How can a binder grip a surface made mostly of loops, where exposed hydrophobic side chains lie among acidic groups and open backbone? That is the problem this site on a CHY-type domain-containing protein poses for a nanobody.

Target: MPTIQGFPIDDETRCIHYQQEIDVVAIQFACCGQFYPCYKCHAESVGHEIKTWPKSEFGANAIYCGKCRKTMAISDYLEKGECTHCGTRFNPGCARHYHIYFDV

Starting nanobody: QVQLQESGGGLVQAGGSLRLSCAASEHTDSINAAGWFRQAPGKEREFVAAILVSRGRAYYADSVKGRFTISRDNAKRTQYLQMSSLKPEDTAVYYCAASKRNLLGRREKYYDYWGQGTQVTVSS

A model of the two together, with the target as the first chain:
Amino acid sequence: MPTIQGFPIDDETRCIHYQQEIDVVAIQFACCGQFYPCYKCHAESVGHEIKTWPKSEFGANAIYCGKCRKTMAISDYLEKGECTHCGTRFNPGCARHYHIYFDV
Amino acid sequence: QVQLQESGGGLVQAGGSLRLSCAASEHTDSINAAGWFRQAPGKEREFVAAILVSRGRAYYADSVKGRFTISRDNAKRTQYLQMSSLKPEDTAVYYCAASKRNLLGRREKYYDYWGQGTQVTVSS
């Protein structure tokens, strides 16, 4: 079970920046290996430059589901937008920010 | 057991300011977040503000953002709520709270310790 860094406001990884019912994902950052609810939480927490996941590493289990507390592969997250373990749908608006986390 | 004691409540006119204080007992080393909640007559207790002990990062309910400021003096184990531009709808019993979790929780279930409450009354 990864520790969720940043500024979460509940047990399902909603944070001070993104608080909708479906904001239940956290991302492991390629630059530091830590899980944050969003890129803004990461930016406020660290002093290092952000790094995206290369496409060759999209098999990494870097996506944390706040509902079932399991991780899933980046490739499955980008394809489905939902948890492969419990089926909860993630906020589709997150797609506007995929390029911040992943080399897409 | 951690014990919390509020002070600073009272009667104030609309537009006025008031500062609430909440002191914790010497067993506060396990406290990682502090919060304020309030309960108006006939309503459920609602979140006002929270602050992380380690980072000083604060989070506010929309209804008080820009008017209220939460802060904490870690050396004194004391948290504060500075209330400005007070409105009659801010009238409530204000409760301080503390959490062992490093979480800016908006719900009562995230807080482990509670004060007894202090009345704030804002007259028109």

All structures and binding outcomes here are computed, not measured, and may be mistaken. Every mutation is in the binder, and each round is compared with the reference, the best design so far. Numbering is sequential along each chain, not by an antibody scheme.

## Round 1

Problem: Characterise the predicted outcome of threonine 28 to serine with arginine 57 to isoleucine.

Solution: Impaired predicted binding; the reference stays. Position 28, in CDR1, makes no lasting contact either way. In CDR2, Ile57 still touches target Phe7 but gives up arginine's packing against Ile16 and salt bridge to Glu44. Binder Arg106 also loses its hydrogen bond to target Gln19. These losses may go uncompensated here.

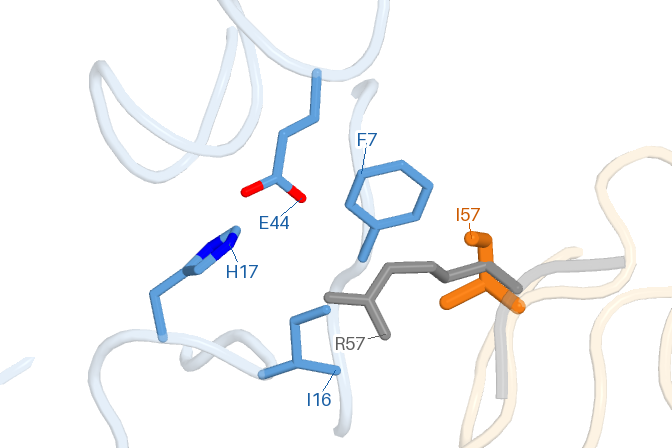
Arginine 57 (gray) to isoleucine (orange), with target Phe7, Ile16, His17 and Glu44 (blue). Here and below, any dashes link polar atoms that lie close in one sampled model; only those that persist from model to model count as bonds in the text.

## Round 2

Problem: Would arginine 55 to lysine with leucine 103 to isoleucine likely compromise the binder's hold?

Solution: Unlikely; the predicted hold is about the same, and neither is kept. In CDR2, Lys55 meets target Phe7 and hydrogen-bonds to the backbone of Ser45 instead of Glu44. In CDR3, Ile103 adds contact with target Asp11, while binder Asn102 bonds to target Gly6's backbone. The additions bring no evident net benefit.

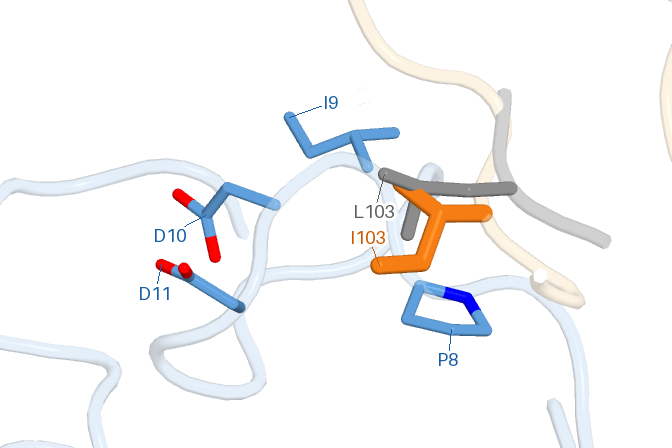
Leucine 103 to isoleucine, with target Pro8 through Asp11.

## Round 3

Problem: Does leucine 52 to alanine with arginine 57 to isoleucine gain or lose affinity?

Solution: It gains predicted affinity and becomes the reference. Both CDR2 residues rest against target Phe7, and binder Asn102 bonds to target Gly6's backbone. Position 57 again loses target Ile16 and Glu44, and binder Leu103 leaves target Pro8. Given round 1, a smaller residue 52 may help Ile57 fit, though neither mutation is tested alone.

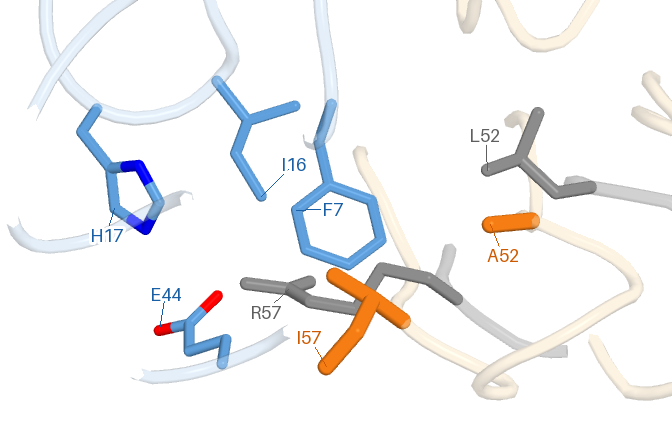
Leucine 52 to alanine and arginine 57 to isoleucine, with target Phe7, Ile16 and Glu44.

## Round 4

Problem: Characterise the predicted outcome of leucine 103 to alanine with leucine 104 to isoleucine.

Solution: Greatly impaired predicted binding, with no reliable placement on the target. In the reference, Leu103 covers target Ile9 and Asp10, while Leu104 touches target Ile16 and shares a backbone hydrogen bond with Pro8. Alanine offers less surface, and isoleucine's branching near the backbone might disturb that bond.

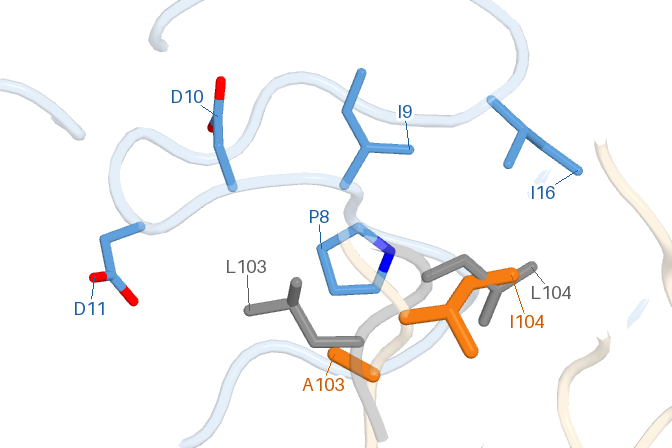
Leucine 103 to alanine and leucine 104 to isoleucine, overlaid on the reference pose beside target Pro8 through Asp11 and Ile16.

## Round 5

Problem: Would lysine 100 to glutamate with leucine 103 to isoleucine likely compromise the hold?

Solution: Unlikely; the predicted hold tightens, and both carry forward. Ile103 extends its reach from target Ile9 and Asp10 to Pro8 and Asp11. Binder Tyr110 gains packing against that same Asp11, while binder Arg101 loses its salt bridge to it. Position 100 in CDR3 has no steady contact. Broader packing may help, but Ile103 brings no gain in round 2's pairing, so credit remains uncertain.

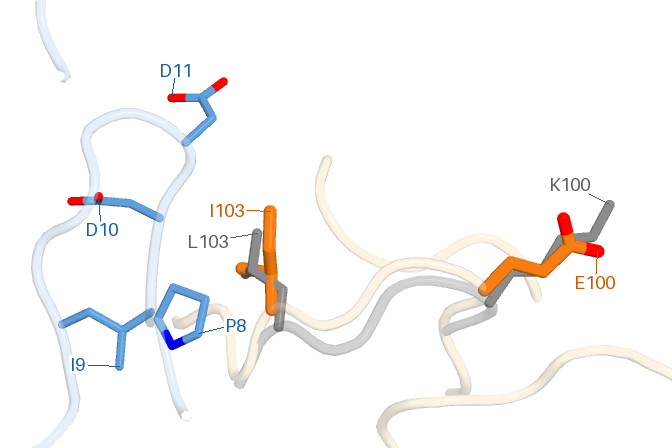
Lysine 100 to glutamate and leucine 103 to isoleucine, with target Pro8 through Asp11.

## Round 6

Problem: Does isoleucine 57 to leucine with tyrosine 59 to phenylalanine gain or lose affinity?

Solution: It loses predicted affinity, although Leu57 adds contact with target Ile16 and Glu44. In CDR2, Phe59 still lies against target Ile9, Ile16 and Gln19 but lacks the hydroxyl that bonds to Gln19. That loss may outweigh the extra packing.

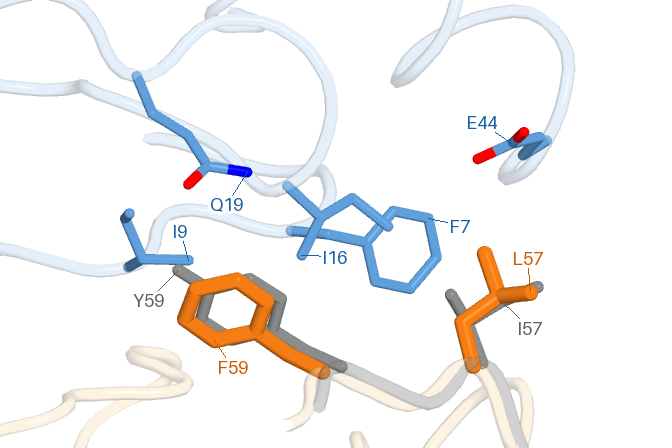
Isoleucine 57 to leucine and tyrosine 59 to phenylalanine, with target Phe7, Ile9, Ile16, Gln19 and Glu44.

## Round 7

Problem: Characterise the predicted outcome of asparagine 102 to tryptophan with glycine 105 to alanine.

Solution: Severely impaired predicted binding, and no trustworthy complex. In the reference, Asn102 bonds to target Gly6's backbone and Gly105 grazes target Ile9. Tryptophan may be too bulky, or alanine may restrict how CDR3 bends.

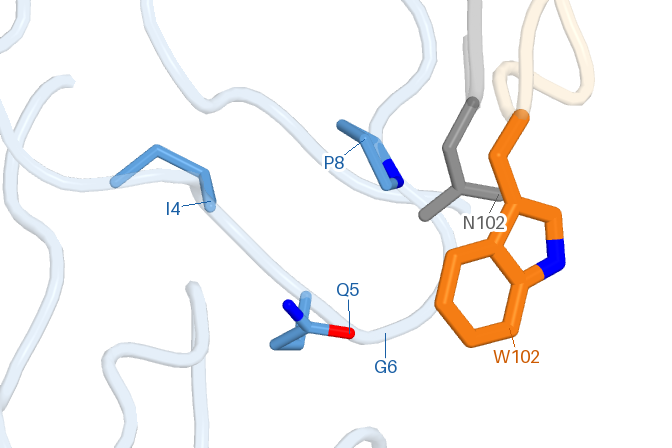
Asparagine 102 to tryptophan, with target Ile4, Gln5, Gly6 and Pro8.

## Round 8

Problem: Would tyrosine 59 to phenylalanine with tyrosine 110 to valine likely compromise the hold?

Solution: Yes, the predicted hold weakens sharply, leaving the pose uncertain. The reference's Tyr110, in CDR3, lies against target Asp10 and Asp11 and bonds to the latter's side chain and backbone. Valine cannot supply those bonds, nor phenylalanine the one to target Gln19, so two polar anchors probably disappear together.

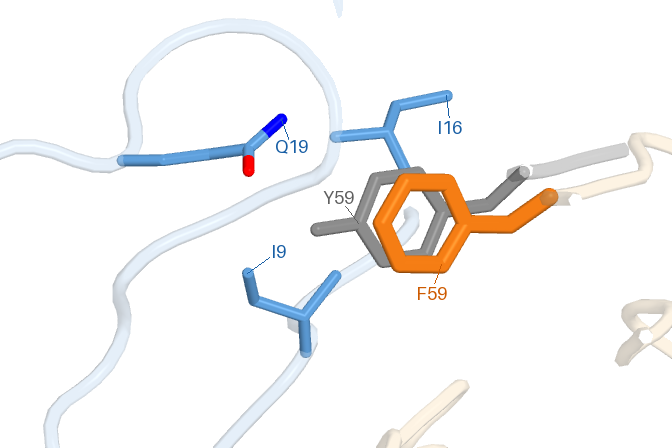
Tyrosine 59 to phenylalanine, with target Ile9, Ile16 and Gln19.

## Round 9

Problem: Does tyrosine 59 to asparagine with arginine 106 to leucine gain or lose affinity?

Solution: It loses predicted affinity. The shorter Asn59 retains only target Ile16, while Leu106 in CDR3 settles against target Ile9, which arginine only brushes. Target Asp11 regains its salt bridge with binder Arg101 but loses packing from Ile103 and Tyr110. The gains apparently cannot replace tyrosine's ring and hydroxyl.

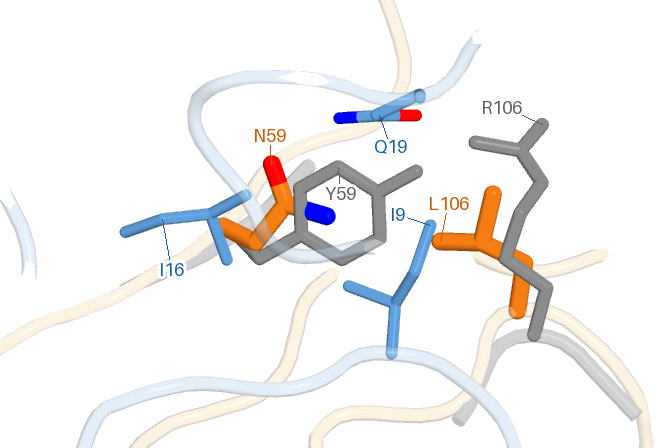
Tyrosine 59 to asparagine and arginine 106 to leucine, with target Ile9, Ile16 and Gln19.

## Round 10

Problem: Characterise the predicted outcome of isoleucine 57 to glutamate with isoleucine 103 to leucine.

Solution: Greatly impaired predicted binding, without a dependable pose. Glutamate puts charge where isoleucine meets target Phe7, and nearby Glu44 may repel it. Restoring Leu103 may also narrow the packing along target Pro8 through Asp11, though earlier references tolerate leucine.

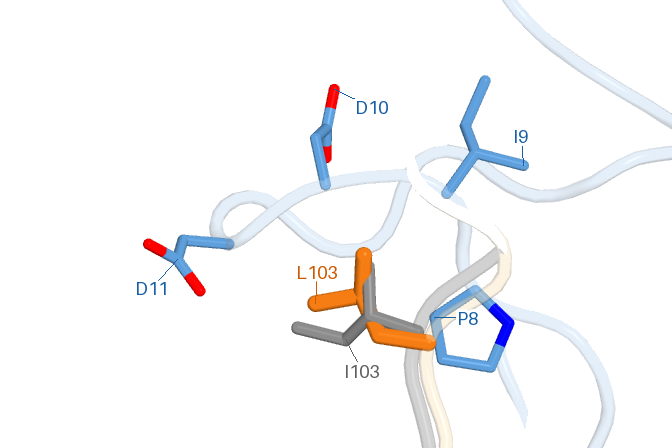
Isoleucine 103 to leucine, with target Pro8 through Asp11.

## Round 11

Problem: Would tyrosine 59 to leucine with asparagine 102 to tyrosine likely compromise the hold?

Solution: Yes, the predicted hold is far weaker, and no convincing arrangement emerges. Leu59 cannot hydrogen-bond to target Gln19, and Tyr102 may not fit where asparagine reaches target Gly6.

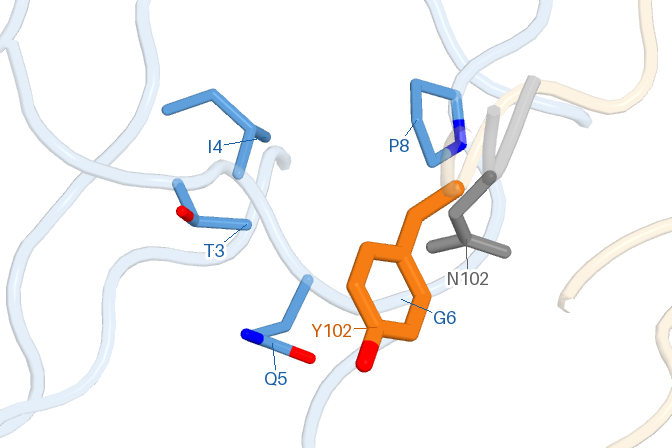
Asparagine 102 to tyrosine, with target Thr3 through Gly6 and Pro8.

## Round 12

Problem: Does leucine 104 to isoleucine with glycine 105 to leucine gain or lose affinity?

Solution: It loses much predicted affinity and cannot be placed reliably. Branching at 104 and bulk at 105, beside target Ile9, could distort the stretch of CDR3 whose backbone pairs with target Pro8.

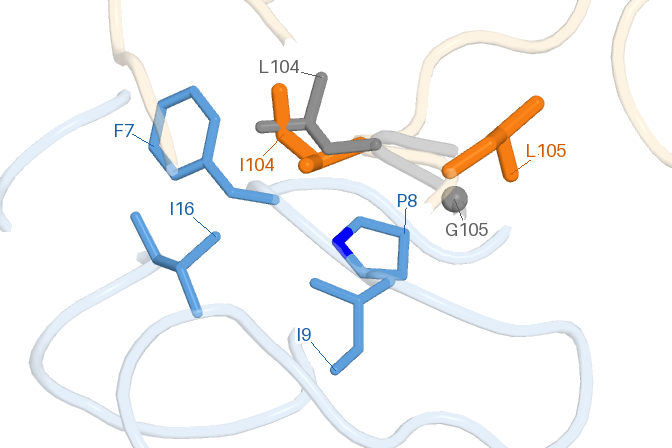
Leucine 104 to isoleucine and glycine 105 to leucine, overlaid on the reference pose beside target Phe7, Pro8, Ile9 and Ile16.

## Round 13

Problem: Characterise the predicted outcome of alanine 52 to glycine with arginine 55 to tyrosine.

Solution: Greatly impaired predicted binding. Gly52 loses alanine's contact with target Phe7. Tyr55 still touches target Phe7 and Ser45 but lacks arginine's bonds to the backbone of Glu44 and Ser45. Either loss could matter, and glycine may also loosen CDR2.

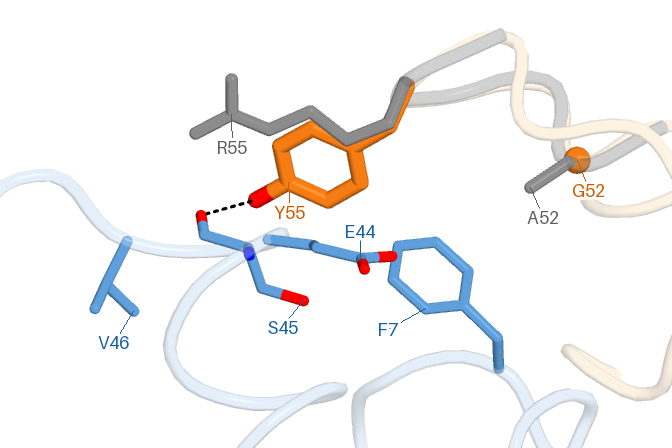
Alanine 52 to glycine and arginine 55 to tyrosine, with target Phe7, Glu44 and Ser45.

## Round 14

Problem: Would tyrosine 59 to isoleucine with isoleucine 103 to asparagine likely compromise the hold?

Solution: Yes, a large loss is predicted, with the geometry unresolved. Ile59 lacks the hydroxyl for target Gln19, and polar Asn103 probably covers target Pro8 and Ile9 less well than isoleucine.

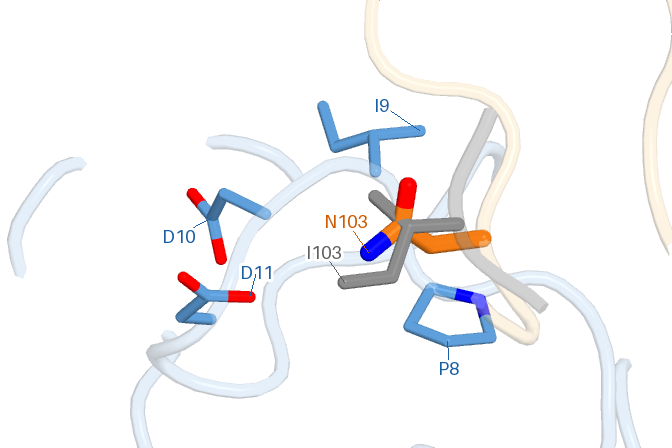
Isoleucine 103 to asparagine, with target Pro8 through Asp11.

## Round 15

Problem: Does arginine 55 to lysine with alanine 58 to proline gain or lose affinity?

Solution: It gains predicted affinity and becomes the reference. Lys55 keeps target Phe7 and Ser45, including the Ser45 backbone bond, but drops the bond to Glu44. Pro58 just skims target Ile16, whereas alanine has no steady contact. These contacts do not explain the gain; proline may stiffen CDR2 in a useful shape.

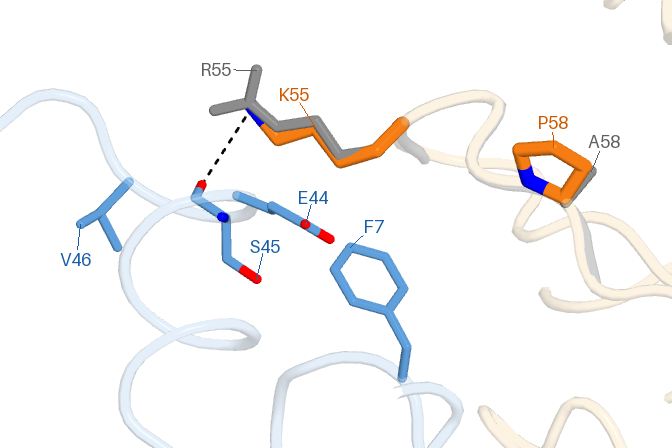
Arginine 55 to lysine and alanine 58 to proline, with target Phe7, Glu44 and Ser45.

## Round 16

Problem: Characterise the predicted outcome of proline 58 to arginine with tyrosine 59 to methionine.

Solution: Severely impaired predicted binding. Arg58 finds no lasting partner, and Met59 keeps target Ile9 but loses Ile16 and Gln19. Binder Arg106 and Tyr110 lose bonds to target Gln19 and Asp11, respectively. A new bond from binder Asn102 to target Ile4's backbone apparently cannot compensate.

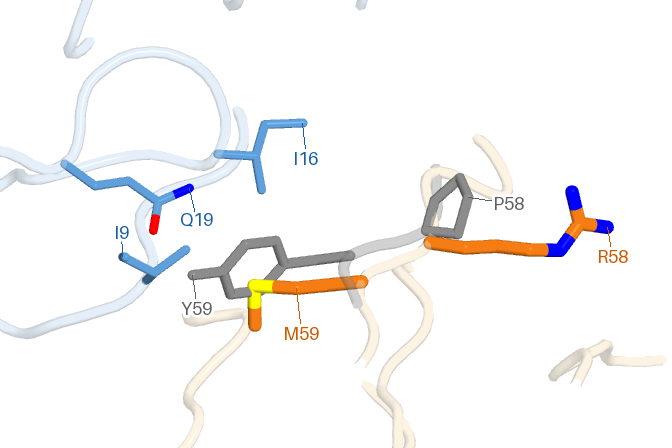
Proline 58 to arginine and tyrosine 59 to methionine, with target Ile9, Ile16 and Gln19.

## What the target wants

The best design combines the mutations of rounds 3, 5 and 15 and is predicted to bind far better than the starting nanobody.

Final nanobody: QVQLQESGGGLVQAGGSLRLSCAASEHTDSINAAGWFRQAPGKEREFVAAIAVSKGIPYYADSVKGRFTISRDNAKRTQYLQMSSLKPEDTAVYYCAASERNILGRREKYYDYWGQGTQVTVSS

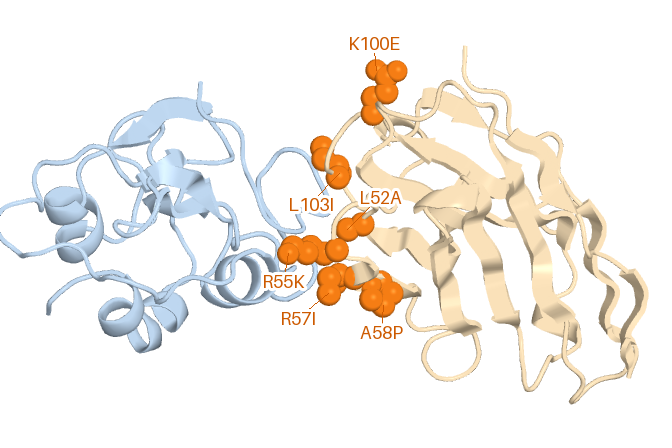
The final complex, with the target pale blue, the binder pale orange and the mutated side chains as orange spheres.

In CDR2, the predictions favor small Ala52 with hydrophobic Ile57 against target Phe7, and a long, positive hydrogen-bond donor at 55 reaching target Ser45's backbone, best as lysine alongside Pro58. Binder Tyr59 supplies a ring for target Ile9 and Ile16 and a hydroxyl for Gln19; every variant replacing it fares worse.

In CDR3, they favor compact, polar Asn102 at target Gly6, branched Ile103 along target Pro8 through Asp11, Leu104 pairing backbones with target Pro8, and hydrogen-bonding Arg106 and Tyr110 at target Gln19 and Asp11.

They disfavor negative charge at 57, aromatics at 55 or 102, glycine at 52, small or polar residues at 103, changes to Leu104 and Gly105, and losing Tyr59 or Tyr110. Because mutations come in pairs, each single-position preference remains an inference.